Reshaping a minibinder against a molybdopterin synthase sulfur carrier subunit

The starting design is an 83-residue minibinder that sets two helices against the sulfur carrier subunit of molybdopterin synthase, from an unclassified gammaproteobacterium. All structures and binding outcomes described here come from computer prediction, and none has been measured.

Target sequence: MAVTVKFFANLRESVGISSTTVEYVPDMKIADVWKAAAKGKERPLGMLTAVNMEYAKDDVVIRDNDEVAFFPMVSGG

Starting design: SERARRARARALDDLGFYVRVHRHLIPRNREGAAFFQQQALNLLGQLVRSDRENADRYRRLYRMLAAGLVDETIRAAEEFAAE

This is the structural model for those sequences.
């Protein structure tokens, strides 16, 4: 089964894609999702994650068919 | 130009993401909803400054979102992106 991964803002350019799917594996964490999807790019400091449209901390466990979005924090000024 | 149009469409797609997450969280997580609303408002503020030709439209979207007109903001942003 699969996990859907989406990249927003400047992450699209740095990773080179806006969306992909990766193979789901048991006990998958956000770091594992990044490694599988980001084509060898390092995870930026301060990057945020949402899982199924909910803000997610790094310790959340990913489930089969989850949607994971990576995006930067947007400063007000 | 086509480059400017594509850049605008991408920015409005990013805005749509933040506003949709905000909407999703309103009945589920008040703090999370507030966080994503603020991300969307911050992005609009950036667009007012970086895309001055369309600044009034971004200010209007800002006011709509700040007033809680969430679905209206999404619709207006999508219409703008399609132009």
């Amino acid at each position: 089964m699969a996990v859907t991964v989406k990249f927003f803002a400047n992450l699209r350019e740095s990773v080179g894609i806006s969306s992909t799917t990766v193979e789901y594996v048991p006990d998958m964490k956000i770091a594992d999702v990044w490694k599988a999807a980001a084509k060898g790019k390092e995870r930026p400091l301060g990057m945020l994650t949402a899982v199924n449209m909910e803000y997610a901390k790094d310790d959340v466990v990913i489930r089969d068919n989850d949607e994971v979005a990576f995006f930067p924090m947007v400063s007000g000024g | 130009s086509e480059r400017a149009r594509r850049a605008r469409a991408r920015a409005l797609d990013d805005l749509g993401f933040y506003v949709r997450v905000h909407r999703h969280l309103i009945p589920r997580n008040r703090e999370g909803a507030a966080f994503f609303q603020q991300q969307a408002l911050n992005l609009l503020g950036q667009l007012v400054r970086s895309d001055r030709e369309n600044a009034d439209r971004y200010r209007r979207l800002y006011r709509m979102l700040a007033a809680g007109l969430v679905d209206e903001t999404i619709r207006a942003a999508e219409e703008f992106a399609a132009e």

The binder's first helix runs from the target's Ala9 and Arg12 across a hydrophobic patch that includes Phe8, Met53 and Phe71. Its second helix meets the target's Leu48 and Tyr55 and hydrogen-bonds to the backbone of the C-terminal tail at Val74 and Ser75. Each mutant is made from the best design so far and compared with it.

What happens when the binder's Asp14 changes to Phe? This first-helix aspartate rests against the target's Ala9, hydrogen-bonds to its backbone and forms a salt bridge with Arg12. The mutant ranks lower, and no reliable placement on the target emerges. A phenyl ring can make neither polar bond, which probably costs the helix an anchor.

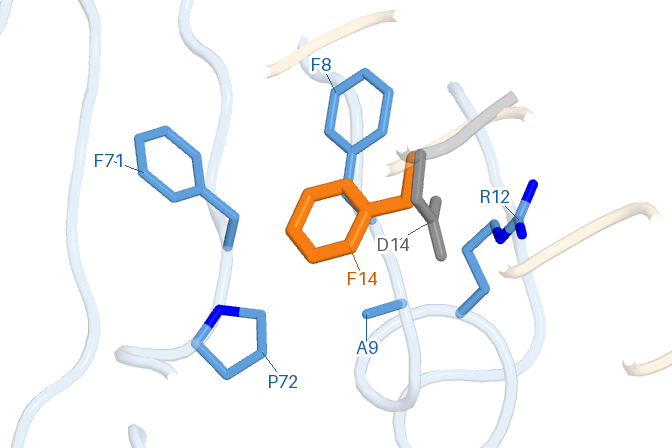
Asp14 to Phe near the target's Ala9, Arg12 and Phe71, with the old side chain gray, the new one orange and target residues blue. Dashes in these pictures mark polar contacts in a single prediction; the text counts only contacts that most of the models share.

How does Gln39 to Trp fare? On the binder's second helix, Gln39 hydrogen-bonds to the backbone of the target's Val74. The calculation disfavors the mutation and leaves the binding arrangement uncertain. A bulky indole may be unable to reproduce the amide's bond to the tail.

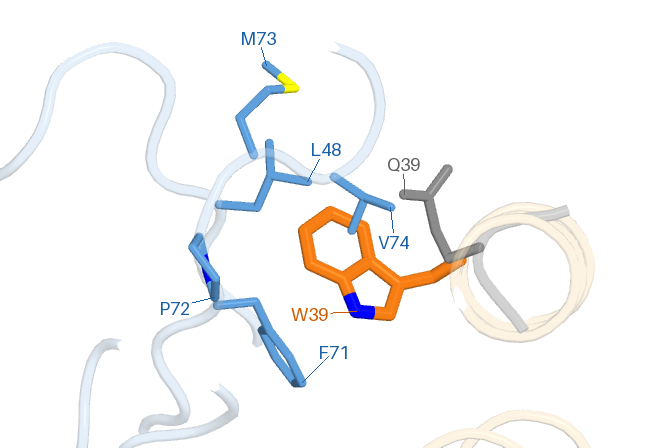
Gln39 to Trp beside the target's Phe71, Met73 and Val74.

What about Asp14 to Glu? The binder keeps its negative charge where it meets the target's Ala9 and Arg12, on a side chain one carbon longer. This mutant ranks lower, with no dependable model of the complex. Charge alone seems insufficient, and the acid's reach may matter too.

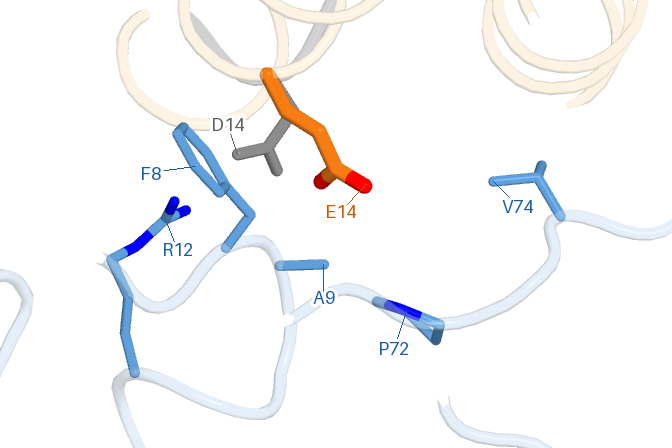
Asp14 to Glu, laid onto the earlier design's pose, near the target's Ala9 and Arg12.

What does Arg10 to Ala do? This first-helix arginine forms a salt bridge with the target's Glu13 but also lies near the positive Arg12. The mutation is favored by the calculation and is carried forward. Ala10 only grazes Arg12, and the binder's Phe36 loses contact with the target's Tyr55. Relief from charge repulsion plausibly outweighs the lost salt bridge.

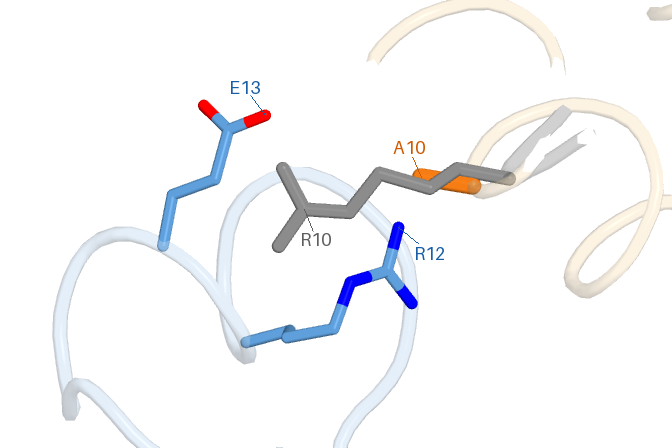
Arg10 to Ala beside the target's Arg12 and Glu13.

How does the binder respond to Phe17 to Leu? The first-helix ring sits against the target's Phe8, Ala69 and Phe71. The mutant ranks lower. Leucine keeps Phe8 and Phe71 but trades Ala69 for Met53, while contacts farther along the helix shift. A flat aromatic ring probably fills this patch better than a smaller, branched chain.

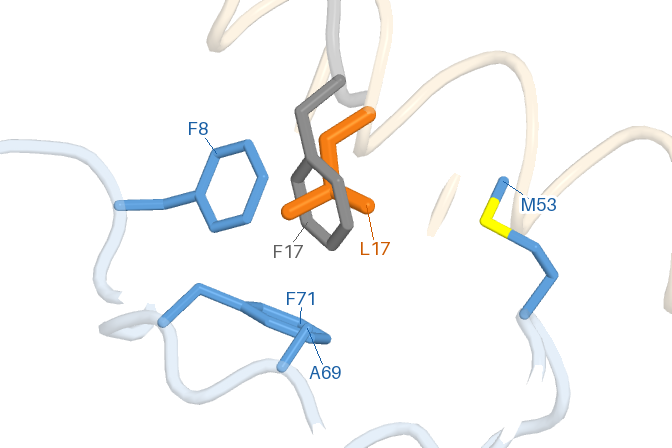
Phe17 to Leu among the target's Phe8, Met53, Ala69 and Phe71.

What follows from Ala10 to Ile? The binder's alanine makes only glancing contact with the target's Arg12. The calculation disfavors this mutant. Isoleucine reaches Arg12 no better, and the binder's Asp14 no longer nestles against the target's Ala9. Branching next to the backbone may disturb the helix near that aspartate.

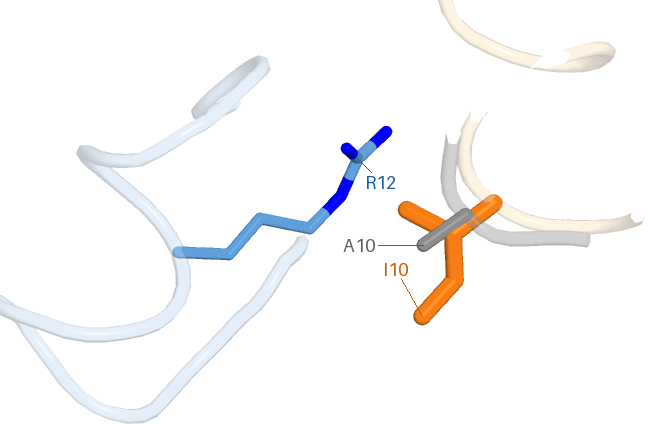
Ala10 to Ile next to the target's Arg12.

What is the effect of Arg49 to Pro? From the second helix, Arg49 brushes the target's terminal Gly76 and Gly77. The mutant ranks lower. Proline has no lasting target contact, although the binder's Phe36 regains the target's Tyr55. Lacking a backbone amide hydrogen, proline likely weakens the helix.

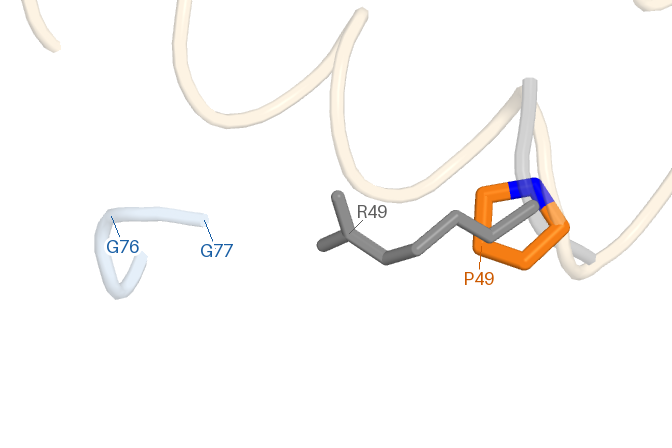
Arg49 to Pro near the target's Gly76 and Gly77.

How does Asp14 to Glu fare with Ala10 in place? The binder's aspartate still bonds to the target's Ala9 backbone and Arg12. This time the mutant ranks far lower, again without a trustworthy placement. Removing the nearby arginine apparently does not make the longer acid acceptable.

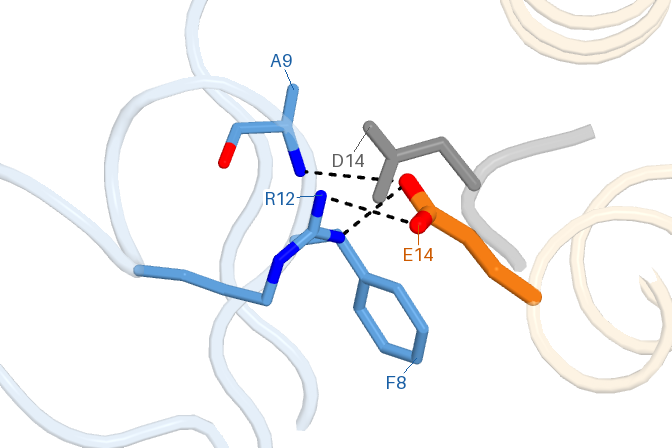
Asp14 to Glu beside the target's Phe8, Ala9 and Arg12.

What comes of Val21 to Met? This first-helix valine leans on the target's Met53. The calculation strongly favors the mutant, which becomes the best design so far. Met21 has the same partner, so the contacts alone do not explain the gain. Its longer, flexible chain may fit the hydrophobic surface more closely, and methionine generally suits helices better than valine.

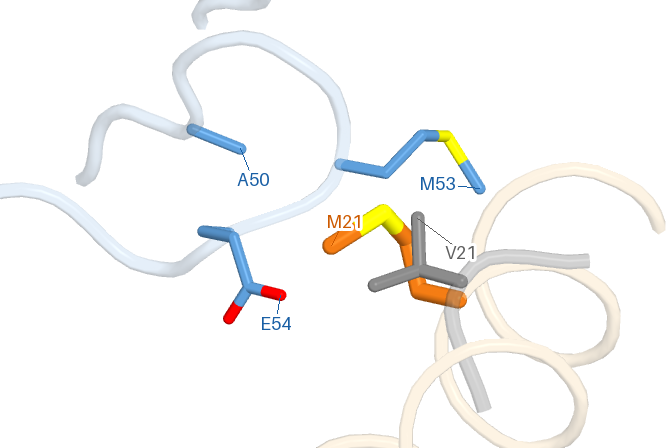
Val21 to Met near the target's Ala50, Met53 and Glu54.

And Phe36 to Ala? The ring projects from the binder's second helix onto the target's Phe71. The mutant ranks much higher, and the mutation is kept. Ala36 only skims the target's Tyr55, but the first helix gains contacts: Phe17 with the target's Met53, Met21 with Tyr55, and Leu25 with Glu54. Removing the ring seems to let that helix settle closer.

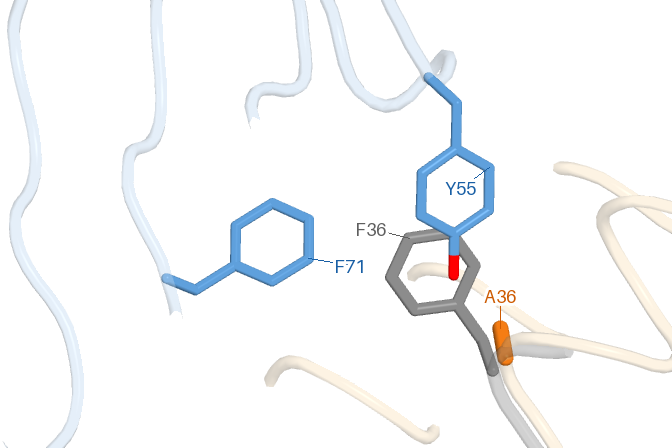
Phe36 to Ala beside the target's Tyr55 and Phe71.

What does Gln46 to Leu change? This second-helix glutamine hydrogen-bonds to the backbone of the target's Ser75. The ranking is about the same, so glutamine stays. Leucine lightly touches Val74 and Ser75, while the binder's His24 gains a hydrogen bond to the target's Asn52 backbone. The bond to Ser75 may be dispensable, or its loss may be offset.

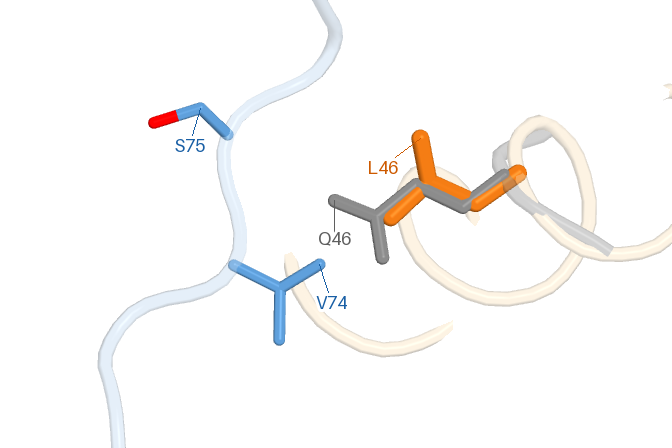
Gln46 to Leu near the target's Val74 and Ser75.

How is Arg28 to Tyr received? In the loop between the two helices, the binder's Arg28 has only marginal contact with the target's Glu54. The mutation is heavily disfavored by the calculation. Tyrosine's contact is just as faint, leaving the drop unexplained by contacts. Arginine may offer longer-range attraction to Glu54 or help shape the loop.

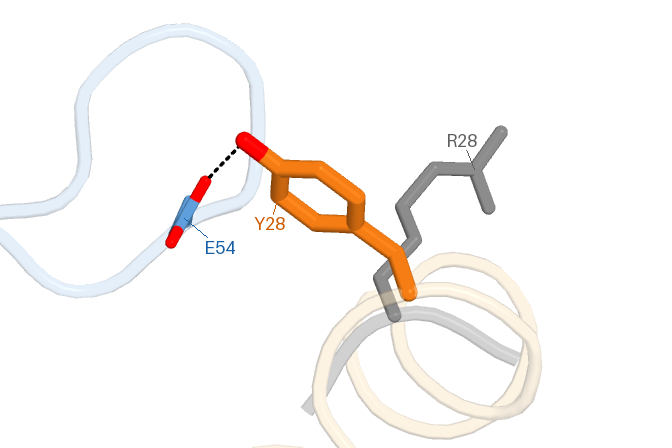
Arg28 to Tyr near the target's Glu54.

What happens with Ala4 to Val? Early in the binder's first helix, Ala4 has no persistent contact with the target. The mutant ranks about level, and alanine is retained. Valine also stays clear of the target, which probably explains the indifference.

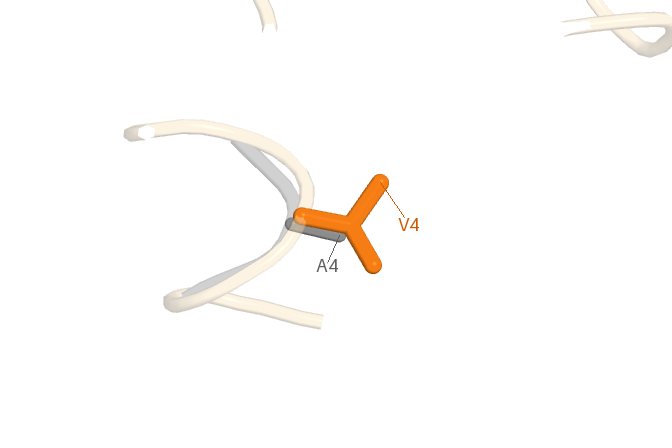
Ala4 to Val, with no target residue close enough to be drawn.

Where does Leu43 to Pro lead? This second-helix leucine just reaches the target's Val74. The mutant ranks far lower. Proline grazes Ser75 instead, and the binder's His24 gains a hydrogen bond to the target's Glu54. However, the binder's Tyr18 loses the target's Pro72 and Val74, and Phe35 loses Met73. Proline likely distorts the helix that holds the tail.

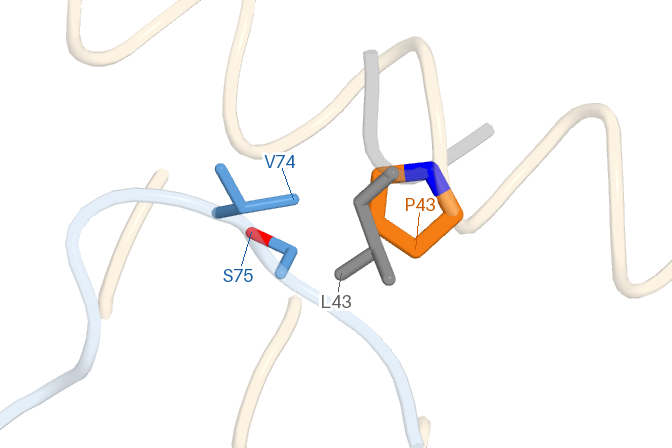
Leu43 to Pro beside the target's Val74 and Ser75.

What about Asp14 to Gly? This removes the binder side chain that bonds to the target's Ala9 and Arg12. The calculation disfavors it. Glycine makes no stable contact, though the binder's Asp13 takes over the salt bridge to Arg12. That substitute seems not to make up for the lost bond to Ala9 and glycine's added flexibility.

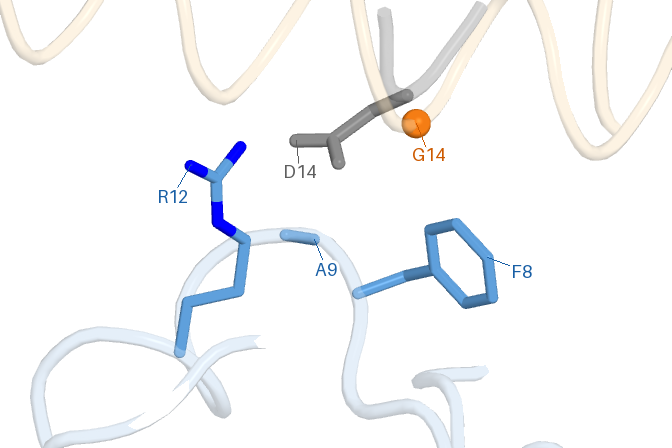
Asp14 to Gly near the target's Phe8, Ala9 and Arg12.

How does Met21 to Arg compare? In the best design so far, the binder's Met21 lies among the target's Ala50, Met53, Tyr55 and Phe71. The mutant ranks much lower. Arginine hydrogen-bonds to Tyr55 but loses Ala50, while the binder's Leu25 and Phe35 part from the target's Glu54 and Leu48, respectively. Burying a charge in this hydrophobic site is probably costly.

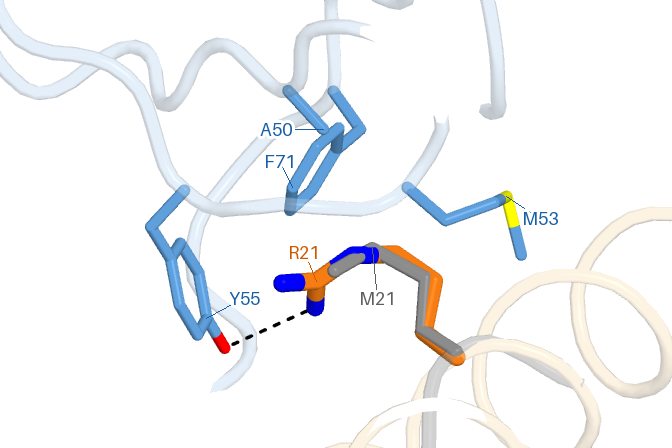
Met21 to Arg among the target's Ala50, Met53, Tyr55 and Phe71.

What is the result of Leu43 to Val? The binder's leucine sits at the edge of contact with the target's Val74. The mutation is disfavored by the calculation, even though valine presses more fully against Val74. Valine and proline both form helices less readily than leucine, suggesting that this position mainly supports the binder's own structure.

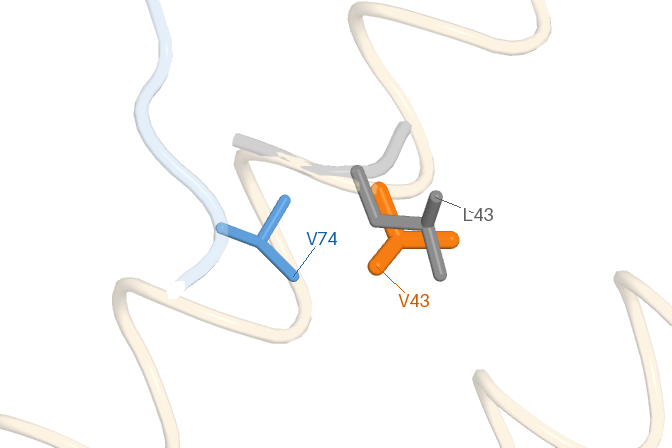
Leu43 to Val next to the target's Val74.

How does Asp14 to Tyr turn out? A large aromatic side chain replaces the binder's link to the target's Ala9 backbone and Arg12. The mutant ranks lower. Tyrosine spreads over the target's Phe8, Ala9, Phe71, Pro72 and Val74 and hydrogen-bonds to the Pro72 backbone, while the binder's Asp13 pairs with Arg12. Even this broad contact appears not to replace aspartate's precisely placed bonds.

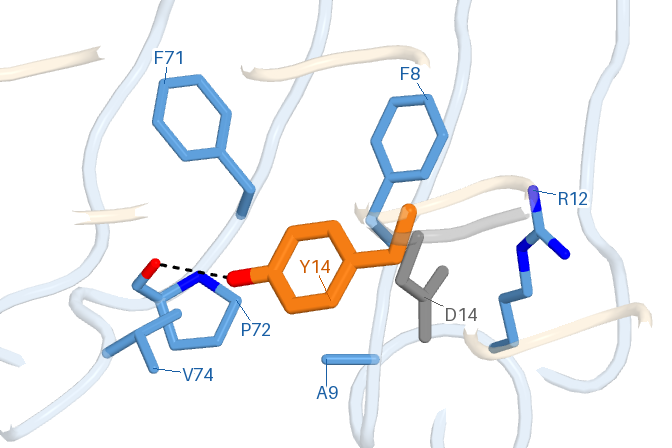
Asp14 to Tyr among the target's Phe8, Ala9, Arg12, Phe71, Pro72 and Val74.

What does Tyr18 to Gln bring? This first-helix tyrosine rests on the target's Phe71 and Val74 and hydrogen-bonds to the Pro72 backbone. The mutant ranks higher and is adopted. Gln18 only brushes Tyr55, Phe71 and Pro72, while the binder's His24 gains a hydrogen bond to the target's Asn52 backbone. That bond also appeared in mutants that did not rank higher, so the contacts give no clear explanation. A slimmer side chain may ease crowding.

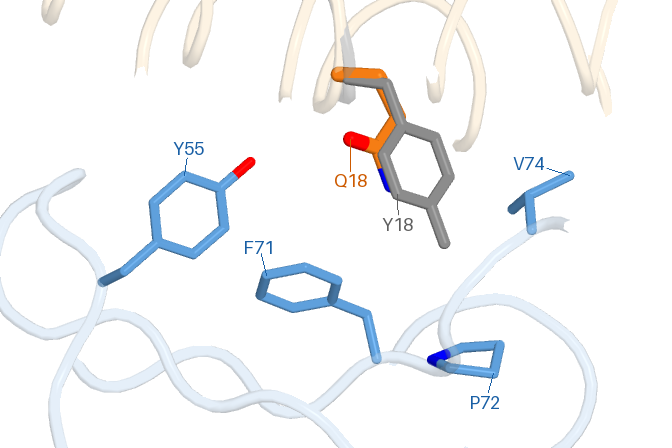
Tyr18 to Gln near the target's Tyr55, Phe71, Pro72 and Val74.

The best design overall combines Arg10 to Ala, Tyr18 to Gln, Val21 to Met and Phe36 to Ala. It ranks far higher than the starting design, and its interface is predicted with confidence.

Final design: SERARRARAAALDDLGFQVRMHRHLIPRNREGAAFAQQQALNLLGQLVRSDRENADRYRRLYRMLAAGLVDETIRAAEEFAAE

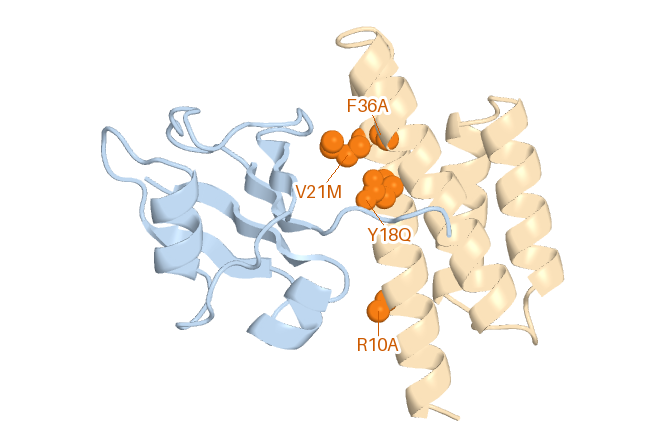
The whole final complex, with the target pale blue, the binder pale orange and side chains that differ from the start shown as orange spheres.

So what does this target want from a binder? The predictions favor a short acid at binder position 14, bonded to the target's Ala9 backbone and Arg12; Glu, Gly, Phe and Tyr all rank lower. Over the target's hydrophobic patch, they favor an aromatic ring at 17 and a flexible, uncharged methionine at 21. The binder's His24, Leu25 and Phe35 extend the modelled interface, though they were never varied. Along the target's tail, the amides of the binder's Gln39 and Asn42 bond to the Val74 backbone, while position 46 tolerates leucine.

Elsewhere on the binder, the predictions favor less bulk, with alanine at 10 and 36 and glutamine at 18, and they favor keeping Arg28 and Leu43. They argue against a positive charge facing the target's Arg12, a charge in the hydrophobic patch, tryptophan at 39 and proline in the second helix. Extra contact does not by itself mean better predicted binding.